Target, a carboxypeptidase-like regulatory domain-containing protein from Flavobacteriaceae: MKNCKKTTLILLILIFQKSFGQENIITGKVVDNQLTELPMALIKCGSKIIDTTDFSGNFKFKLTPEIKKITIEFIGFDSETITISGNCNVIEVVMLESGIYDFVSLKTAERKRNRRRNKLLPKLYAEAYQKKIFRNEKPCW

Starting nanobody (VHH), numbered sequentially along its chain: EVQLVESGGGLVQAGGSLRLSCVASGIPLDLIPMAWYRQPPGNERDWVATINLKKEYYADSVKGRFTVSRDNAKNTLYLQMNSLEPEDTATYYCWDELREIWGQGTLVTVSS

Modelled complex:
Amino acid sequence: MKNCKKTTLILLILIFQKSFGQENIITGKVVDNQLTELPMALIKCGSKIIDTTDFSGNFKFKLTPEIKKITIEFIGFDSETITISGNCNVIEVVMLESGIYDFVSLKTAERKRNRRRNKLLPKLYAEAYQKKIFRNEKPCW
Amino acid sequence: EVQLVESGGGLVQAGGSLRLSCVASGIPLDLIPMAWYRQPPGNERDWVATINLKKEYYADSVKGRFTVSRDNAKNTLYLQMNSLEPEDTATYYCWDELREIWGQGTLVTVSS
């Protein structure tokens, strides 16, 4: 039953490690609500900047066990908070320009922001996929 | 060492125009997104406009009236404000988020 397992198991482990285990890398792309690539957006874990998007709106960082959430920030835009899951290693994000929330409570502003996100984002993600700006039709995050 | 100095504010009648300047020293403008904010009397600072490497972005309240631009040779950020309204009365600041640096502000007063 296990007569040749040592050699076969070692070979499978080495192949698996070379294919997957070398780099726990998260990559991603950030665009605005007109699907223009958004350079210099901040990728943060807590208050720490761990990367910024390049000229093409791309980012990447090495995933460590401490990184459970990231926030993507850009001046004049609603920030995006992303919970890192093990099945989601390519993070594609549409960011929305901030709306006007003058003279309302924080709770009301958050509710308006969520309504705007629900109204706009599904169409924008679908369009980004159709235009081949994003690789996936829906975010995995 | 890094400084942002705004100028060009003043008193203007409604419907008028002003151009604000923000001169940066110790920082190359072409590498960092820059923003204009304004603080109306007695209120919090509100975002006005952002210029980055590819595009300019504007708050809804100023779209079509304000234009942000820069002159890399002068290391200067501009805000062209047209069709000014009394609600545009505020102290205007330029902002570098990466270094968390504000300028001193320049006051714009729009009279009716």
């Amino acid at each position: 039953m296990k007569n040749c397992k040592k050699t076969t198991l070692i070979l499978l482990i080495l192949i698996f490690q070379k294919s997957f285990g070398q780099e726990n890398i998260i990559t991603g792309k950030v665009v605005d609500n007109q699907l223009t690539e958004l350079p210099m957006a901040l990728i943060k874990c807590g208050s720490k900047i761990i990367d910024t998007t390049d000229f093409s709106g791309n980012f990447k960082f090495k995933l460590t066990p401490e990184i459970k959430k990231i926030t993507i920030e850009f001046i004049g835009f609603d920030s995006e908070t992303i919970t890192i899951s093990g099945n989601c290693n390519v993070i594609e994000v549409v960011m929305l320009e901030s709306g006007i929330y003058d003279f309302v409570s924080l709770k009301t502003a958050e509710r308006k922001r969520n309504r705007r996100r629900n109204k706009l984002l599904p169409k924008l993600y679908a369009e980004a996929y159709q235009k081949k700006i994003f690789r996936n039709e829906k975010p995995c995050w | 060492e890094v400084q942002l100095v705004e100028s060009g504010g003043g008193l203007v009648q409604a419907g008028g125009s002003l151009r604000l300047s923000c001169v940066a020293s110790g920082i190359p403008l072409d590498l960092i997104p820059m923003a204009w904010y304004r603080q109306p009397p007695g209120n919090e600072r509100d975002w006005v406009a952002t210029i980055n490497l590819k595009k300019e972005y504007y708050a809804d309240s100023v779209k079509g009236r304000f234009t942000v631009s820069r002159d890399n040779a002068k290391n200067t950020l501009y805000l062209q404000m047209n069709s000014l309204e009394p609600e545009d009365t505020a102290t205007y600041y330029c902002w570098d988020e990466l270094r968390e640096i504000w300028g001193q502000g320049t006051l714009v007063t729009v009279s009716s």

All structures and binding changes here come from a computational model judging predicted interfaces, and none is measured.

## Candidate 1: P33V/N52F/K55Q

Binder P33, in CDR1, rests on target M40 and F74. In CDR2, N52 touches target P39 and F74, while K55 forms a salt bridge with target D32 and hydrogen bonds with Q34 and T36. How should P33V/N52F/K55Q rank against the starting design?

Result: Far below it in predicted binding, with no reliable bound pose. Phenylalanine may crowd position 52, and glutamine cannot form a salt bridge, but this candidate does not separate the three substitutions.

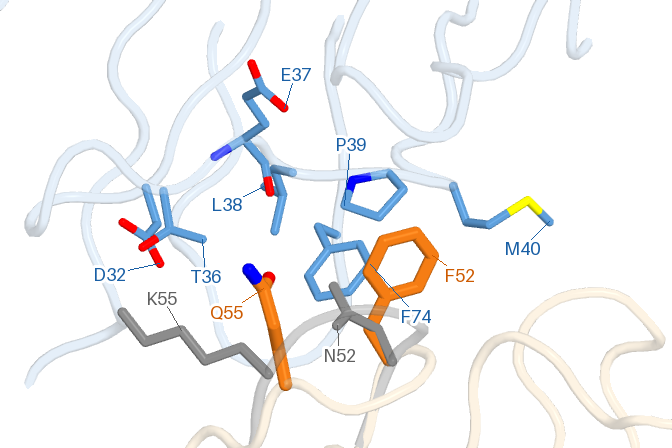
N52F and K55Q laid onto the earlier pose near target D32, P39 and F74, with old side chains gray, new ones orange and target residues blue. These views use one predicted model apiece and draw its polar contacts as dashes; the text counts only contacts that most of the models share.

## Candidate 2: L53D/K54R/Y57K

In CDR2, L53 and K54 lie against target P39 and F55, and K54 pairs with target E37. Binder Y57 hydrogen-bonds to target D32 and contacts L38, F74, F77 and E97. Is predicted binding impaired by L53D/K54R/Y57K?

Result: Yes, severely, and the model cannot place the binder with confidence. Losing the well-surrounded tyrosine ring is a plausible cause, though the other substitutions may contribute.

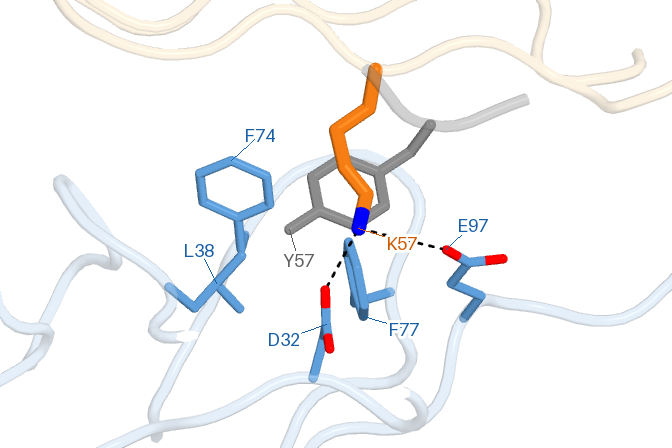
Y57K among target D32, L38, F74, F77 and E97.

## Candidate 3: Y57E

Here the tyrosine that spans target D32 and the hydrophobic L38, F74 and F77 is replaced on its own. Is the Y57E variant expected to bind more strongly than the starting design?

Result: No, it is predicted to be far weaker, and no dependable pose emerges. Glutamate probably covers the hydrophobic patch poorly while bringing negative charge toward target D32 and E97.

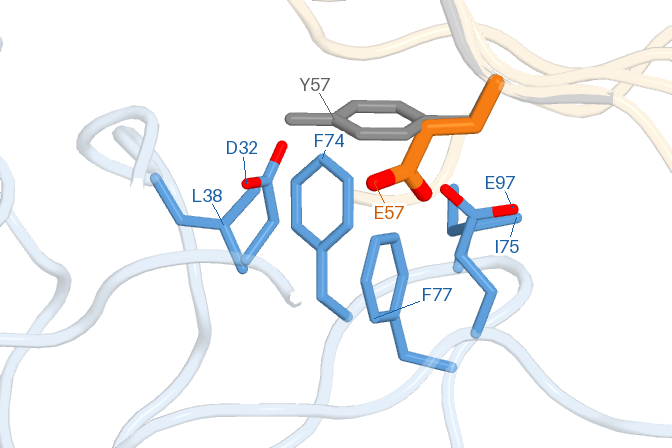
Y57E laid onto the earlier pose beside target D32, L38, F74, F77 and E97.

## Candidate 4: A35L

The methyl group of A35, in CDR1, sits against target I75. What binding outcome is predicted for A35L?

Result: Greatly impaired binding, with an uncertain modelled pose, so the starting design stays. Binder Y37, T50 and E97 also surround target I75, which likely leaves too little room for leucine.

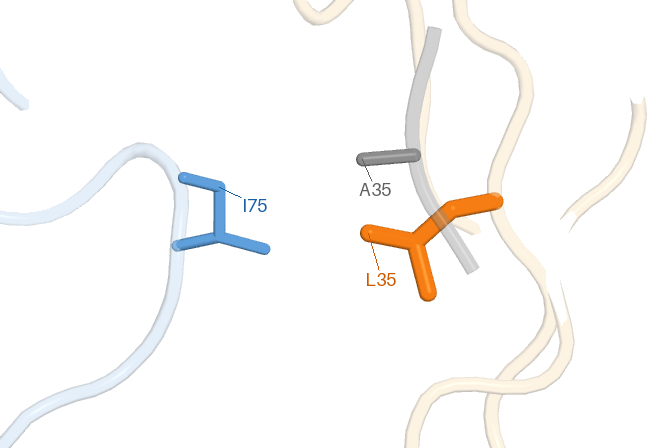
A35L next to target I75.

## Candidate 5: E97Q

The binder's E97, in CDR3, touches target L42 and I75, with its negative charge close to target E73. Where should E97Q rank relative to the starting design?

Result: Above it in predicted binding, making this the best design so far. Q97 retains the packing and adds a hydrogen bond to the backbone of target I75, although binder D60 loses contact with target I100. The amide probably helps by removing repulsion and supplying a hydrogen-bond donor in a side chain of similar size.

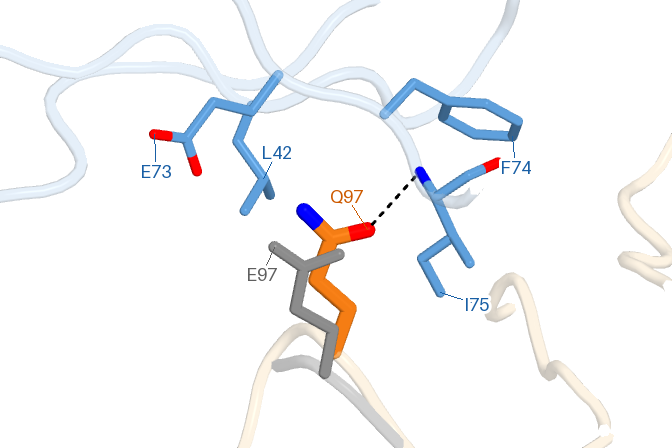
E97Q with target L42, E73, F74 and I75.

## Candidate 6: N52S

N52, in CDR2, lies against target P39 and F74. Does shortening it with N52S impair binding?

Result: Not at all; predicted binding is enhanced, and N52S is carried forward. Serine touches target F74 but no longer P39. No new contact explains the gain, though a smaller residue may sit more comfortably in a tight space.

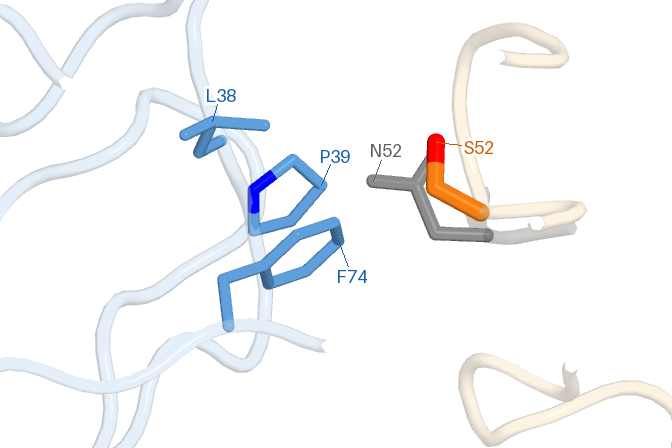
N52S near target L38, P39 and F74.

## Candidate 7: K54R

K54, in CDR2, forms a salt bridge with target E37, leans on P39 and F55, and hydrogen-bonds to the F55 backbone. Is the K54R variant a stronger binder than the best design so far?

Result: No, it is predicted to be about equivalent, so lysine stays. Arginine reproduces these interactions and adds packing against target T36 and E37. Either long, positive side chain appears to meet the site's needs.

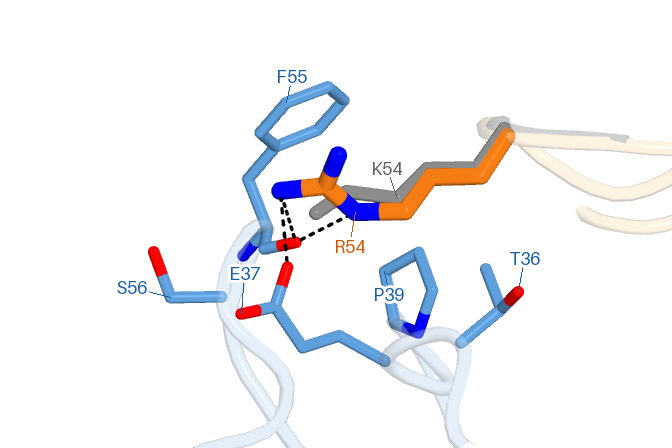
K54R alongside target T36, E37, P39 and F55.

## Candidate 8: S52T

Binder S52 contacts target F74, and threonine would add a methyl group there. How does S52T affect binding?

Result: Predicted binding is sharply impaired, and serine stays. T52 still touches target F74, but binder L53 loses target P39, while binder Q97 gains a hydrogen bond to the target M40 backbone. A branch so close to the main chain may push CDR2 out of its preferred position.

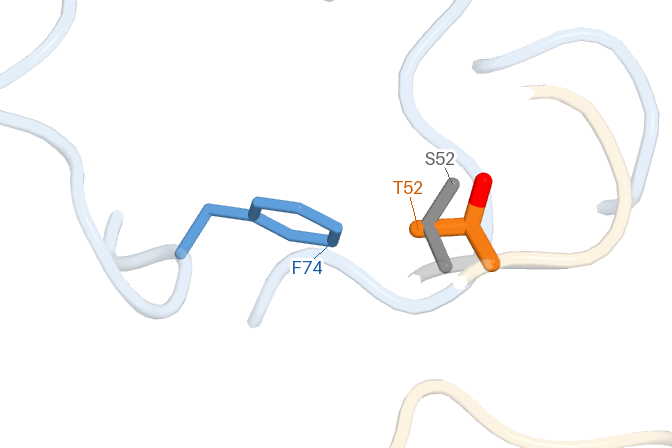
S52T against target F74.

## Candidate 9: L31I

L31, in CDR1, only grazes target M40. How should L31I rank against the best design so far?

Result: About level in predicted binding, and it is not adopted. Isoleucine makes the same glancing contact, so the change in shape probably matters little at this edge of the interface.

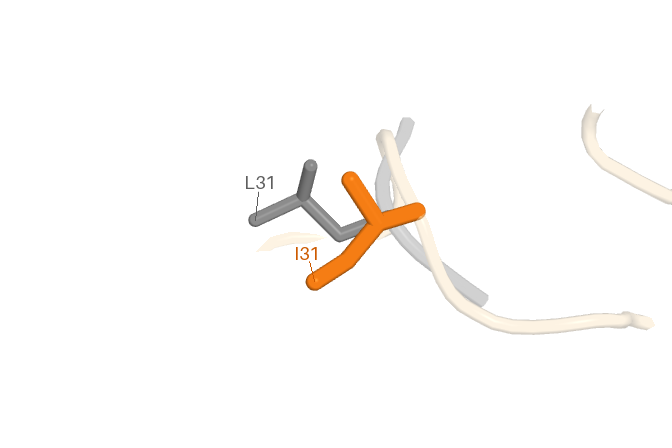
L31I, with no target residue near enough to be drawn.

## Candidate 10: Y57K

Binder Y57 currently hydrogen-bonds to target D32 and lies against L38, F77 and E97. Lysine would offer the two acidic residues an opposite charge. Is binding impaired by Y57K alone?

Result: Yes, predicted binding is heavily impaired, with no trustworthy pose, and tyrosine stays. Complementary charge apparently cannot replace the broad, rigid surface of the ring.

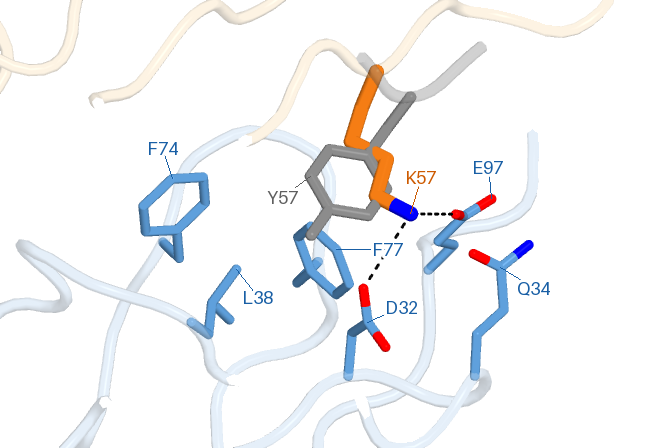
Y57K with target D32, Q34, L38, F74, F77 and E97.

## Candidate 11: T50F

T50, in CDR2, nestles against target I75 and hydrogen-bonds to its backbone. Does T50F give a stronger binder than the best design so far?

Result: No, it is computed to be much weaker and is set aside. The model finds no convincing pose. Phenylalanine lacks the hydroxyl for that hydrogen bond and is probably too bulky for the space around target I75.

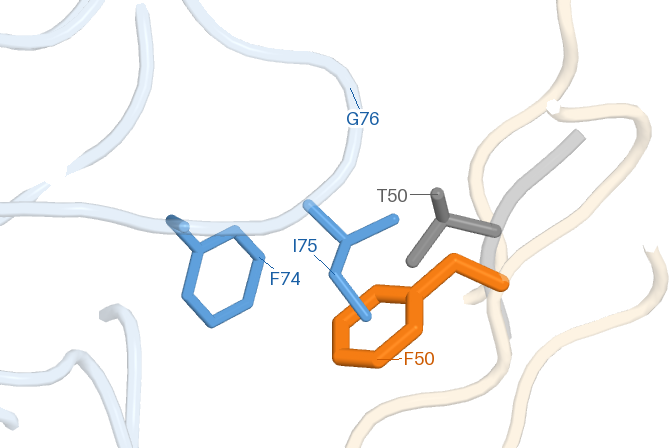
T50F beside target F74, I75 and G76.

## Candidate 12: S52A

Binder S52 rests on target F74, and alanine would remove only its hydroxyl. What is the binding outcome of S52A?

Result: Predicted binding is essentially unchanged, and serine is retained. Alanine keeps the contact with target F74. Since asparagine and threonine both fare worse, small size seems to matter more here than hydrogen bonding.

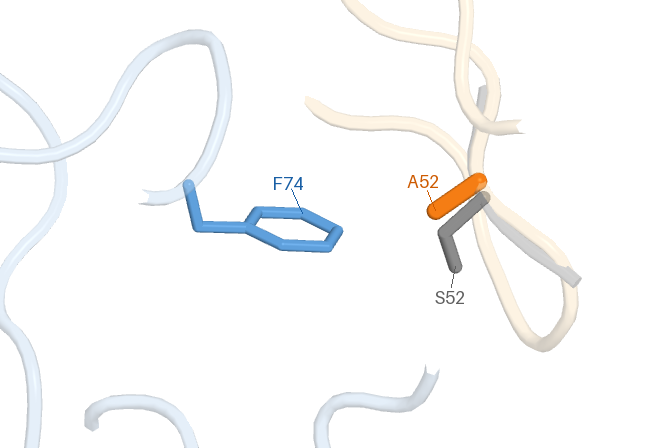
S52A next to target F74.

## Candidate 13: P33V

P33, in CDR1, sits on the hydrophobic target residues M40 and F74. Where does P33V alone rank against the best design so far?

Result: Above it in modelled binding, so P33V joins N52S and E97Q. Valine keeps both contacts, framework W47 now reaches target I75, and binder Q97 gains a hydrogen bond to the target M40 backbone. Releasing proline's backbone constraint may let the surrounding residues settle closer. This suggests that candidate 1 suffered from its other substitutions.

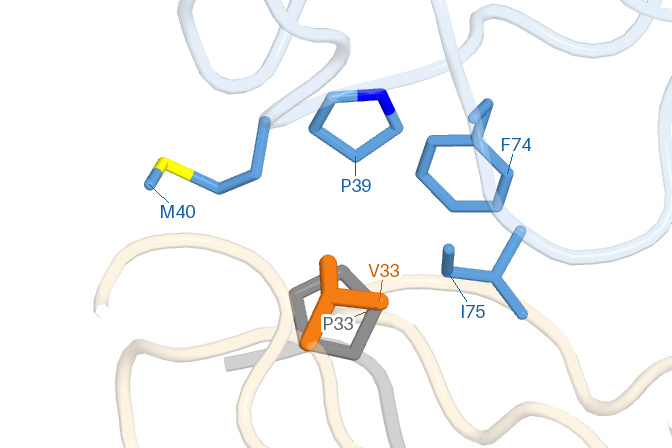
P33V among target P39, M40, F74 and I75.

## Candidate 14: L29I/L53E

L29, in CDR1, has no persistent contact with the target, while L53, in CDR2, now touches target P39, M40 and F55. Does L29I/L53E impair binding?

Result: No, predicted binding is enhanced, and both substitutions are kept. I29 likewise makes no lasting contact, and E53 touches only target F55. The contacts do not explain the improvement, and neither substitution can be credited alone.

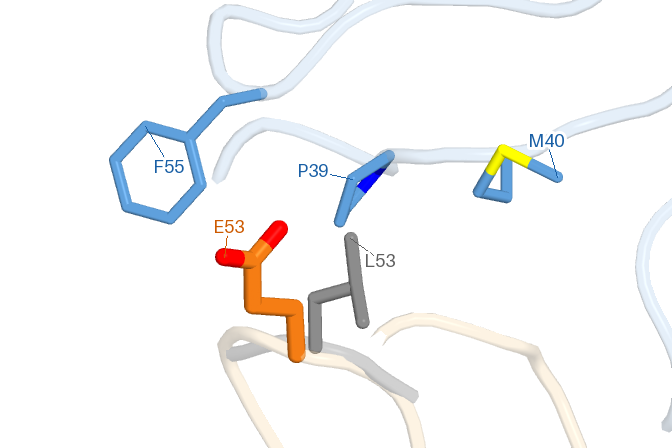
L53E near target P39, M40 and F55.

## Candidate 15: L31N/I32L/W95I

In CDR1, L31 brushes target M40 and I32 makes no consistent contact. W95, in CDR3, lies against target I75. Is L31N/I32L/W95I a stronger binder than the best design so far?

Result: Yes, it is predicted to be stronger, and all three are carried forward. N31 and L32 both graze target M40, and I95 keeps the contact with target I75. Elsewhere, binder W47 loses target I75, K54 stops packing against target E37, and K63 loses its salt bridge with target E97. A smaller residue at 95 may ease crowding, but the contacts give no clear explanation and the substitutions are not separated.

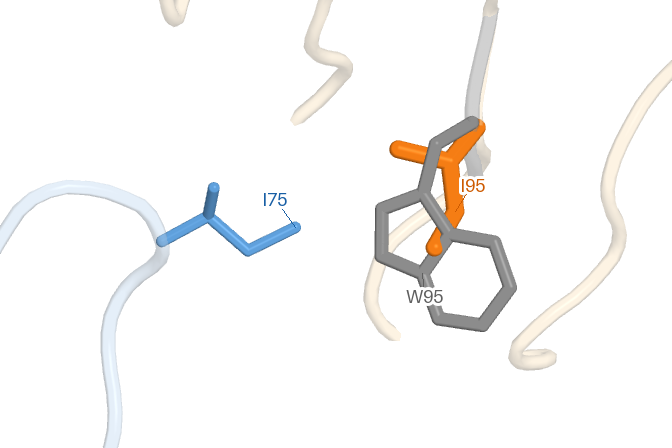
W95I against target I75.

## Candidate 16: D30R/K55G/I95W

D30, in CDR1, has no stable target contact. Binder K55 pairs with target D32, hydrogen-bonds to Q34 and touches T36, while binder I95 meets target I75. How does binding respond to D30R/K55G/I95W?

Result: Predicted binding is impaired, and the candidate is dropped. Neither R30 nor G55 steadily engages the target, while W95 still touches target I75. Binder K63 regains its salt bridge, and S52 loses a contact with target P39. Removing the lysine's polar interactions is a likely cost, though the arginine or the returning tryptophan may share responsibility.

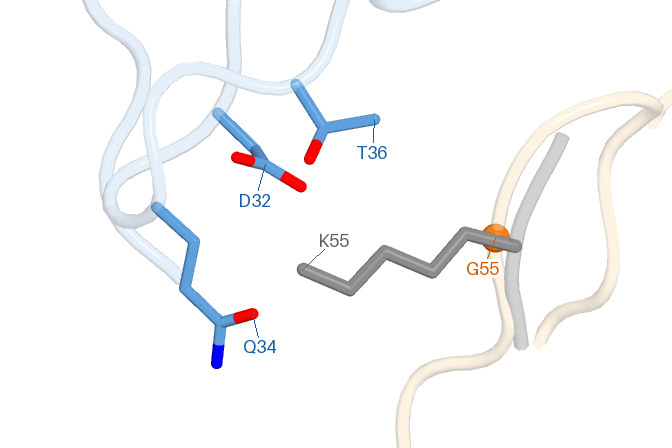
K55G beside target D32, Q34 and T36.

## Candidate 17: A35I/Y57F

Binder A35 touches target I75. Binder Y57 hydrogen-bonds to target D32 and contacts L38, F74, F77 and E97. How should A35I/Y57F rank against the best design so far?

Result: Far below it in predicted binding, so neither is kept. F57 holds the hydrophobic contacts but loses target D32 and E97. Binder I35 and W47 touch target I75, whereas T50 and I95 stop packing against it, and K63 regains its salt bridge. Both the missing hydroxyl and crowding at position 35 could contribute.

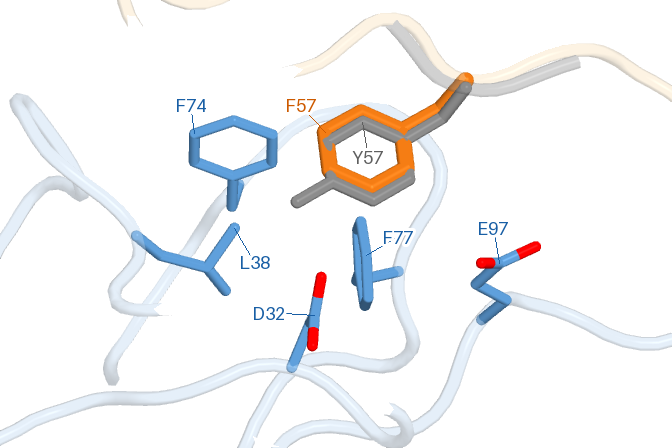
Y57F among target D32, L38, F74, F77 and E97.

## Candidate 18: Y57M

Methionine would put a flexible, hydrophobic chain where binder Y57 covers target L38, F74 and F77 and reaches D32 and E97. Is binding impaired by Y57M?

Result: Yes, predicted binding falls steeply, no pose is well supported, and tyrosine stays. Hydrophobicity alone seems insufficient without the flat ring and its hydroxyl.

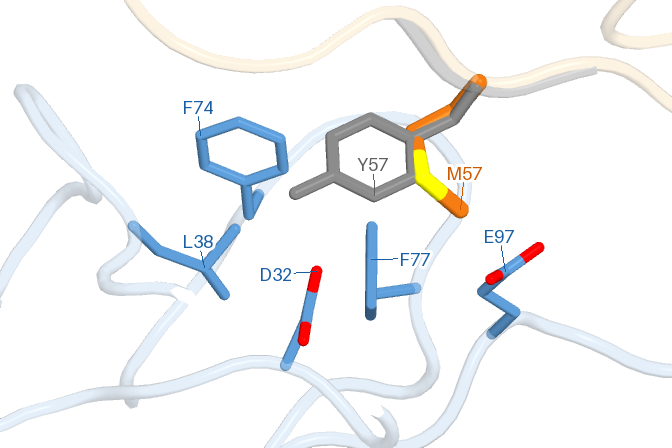
Y57M laid onto the earlier pose near target D32, L38, F74, F77 and E97.

## What the predictions favor

The best design overall is candidate 15, carrying L29I/L31N/I32L/P33V/N52S/L53E/W95I/E97Q. It has a confidently modelled interface and is predicted to bind far better than the starting design.

Final sequence: EVQLVESGGGLVQAGGSLRLSCVASGIPIDNLVMAWYRQPPGNERDWVATISEKKEYYADSVKGRFTVSRDNAKNTLYLQMNSLEPEDTATYYCIDQLREIWGQGTLVTVSS

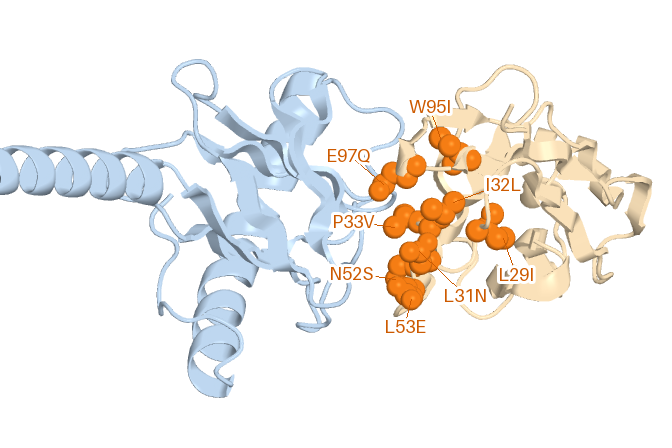
The final complex, with the target pale blue, the binder pale orange and side chains that differ from the start as orange spheres.

The predictions favor a close fit around target F74 and I75. Binder V33 covers target M40 and F74, while binder A35, Y37, T50, I95 and Q97 enclose target I75. Binder T50 and Q97 also hydrogen-bond to the target backbone, and near target E73 a neutral amide is preferred to an acid. Binder position 52 does best with a small, unbranched residue, either serine or alanine.

Where the target's hydrophobic surface meets its acidic residues, the model favors tyrosine at binder position 57, with its ring on target L38, F74 and F77 and its hydroxyl at D32. Lysine or arginine at binder position 54 pairs with target E37. Binder K55 appears worth keeping opposite target D32, although it is only ever replaced alongside other residues.

The changes to avoid, by these predictions, are added bulk at binder positions 35 and 50, a branched or larger side chain at 52, and trading the tyrosine at 57 for a residue that offers only charge or only hydrophobicity.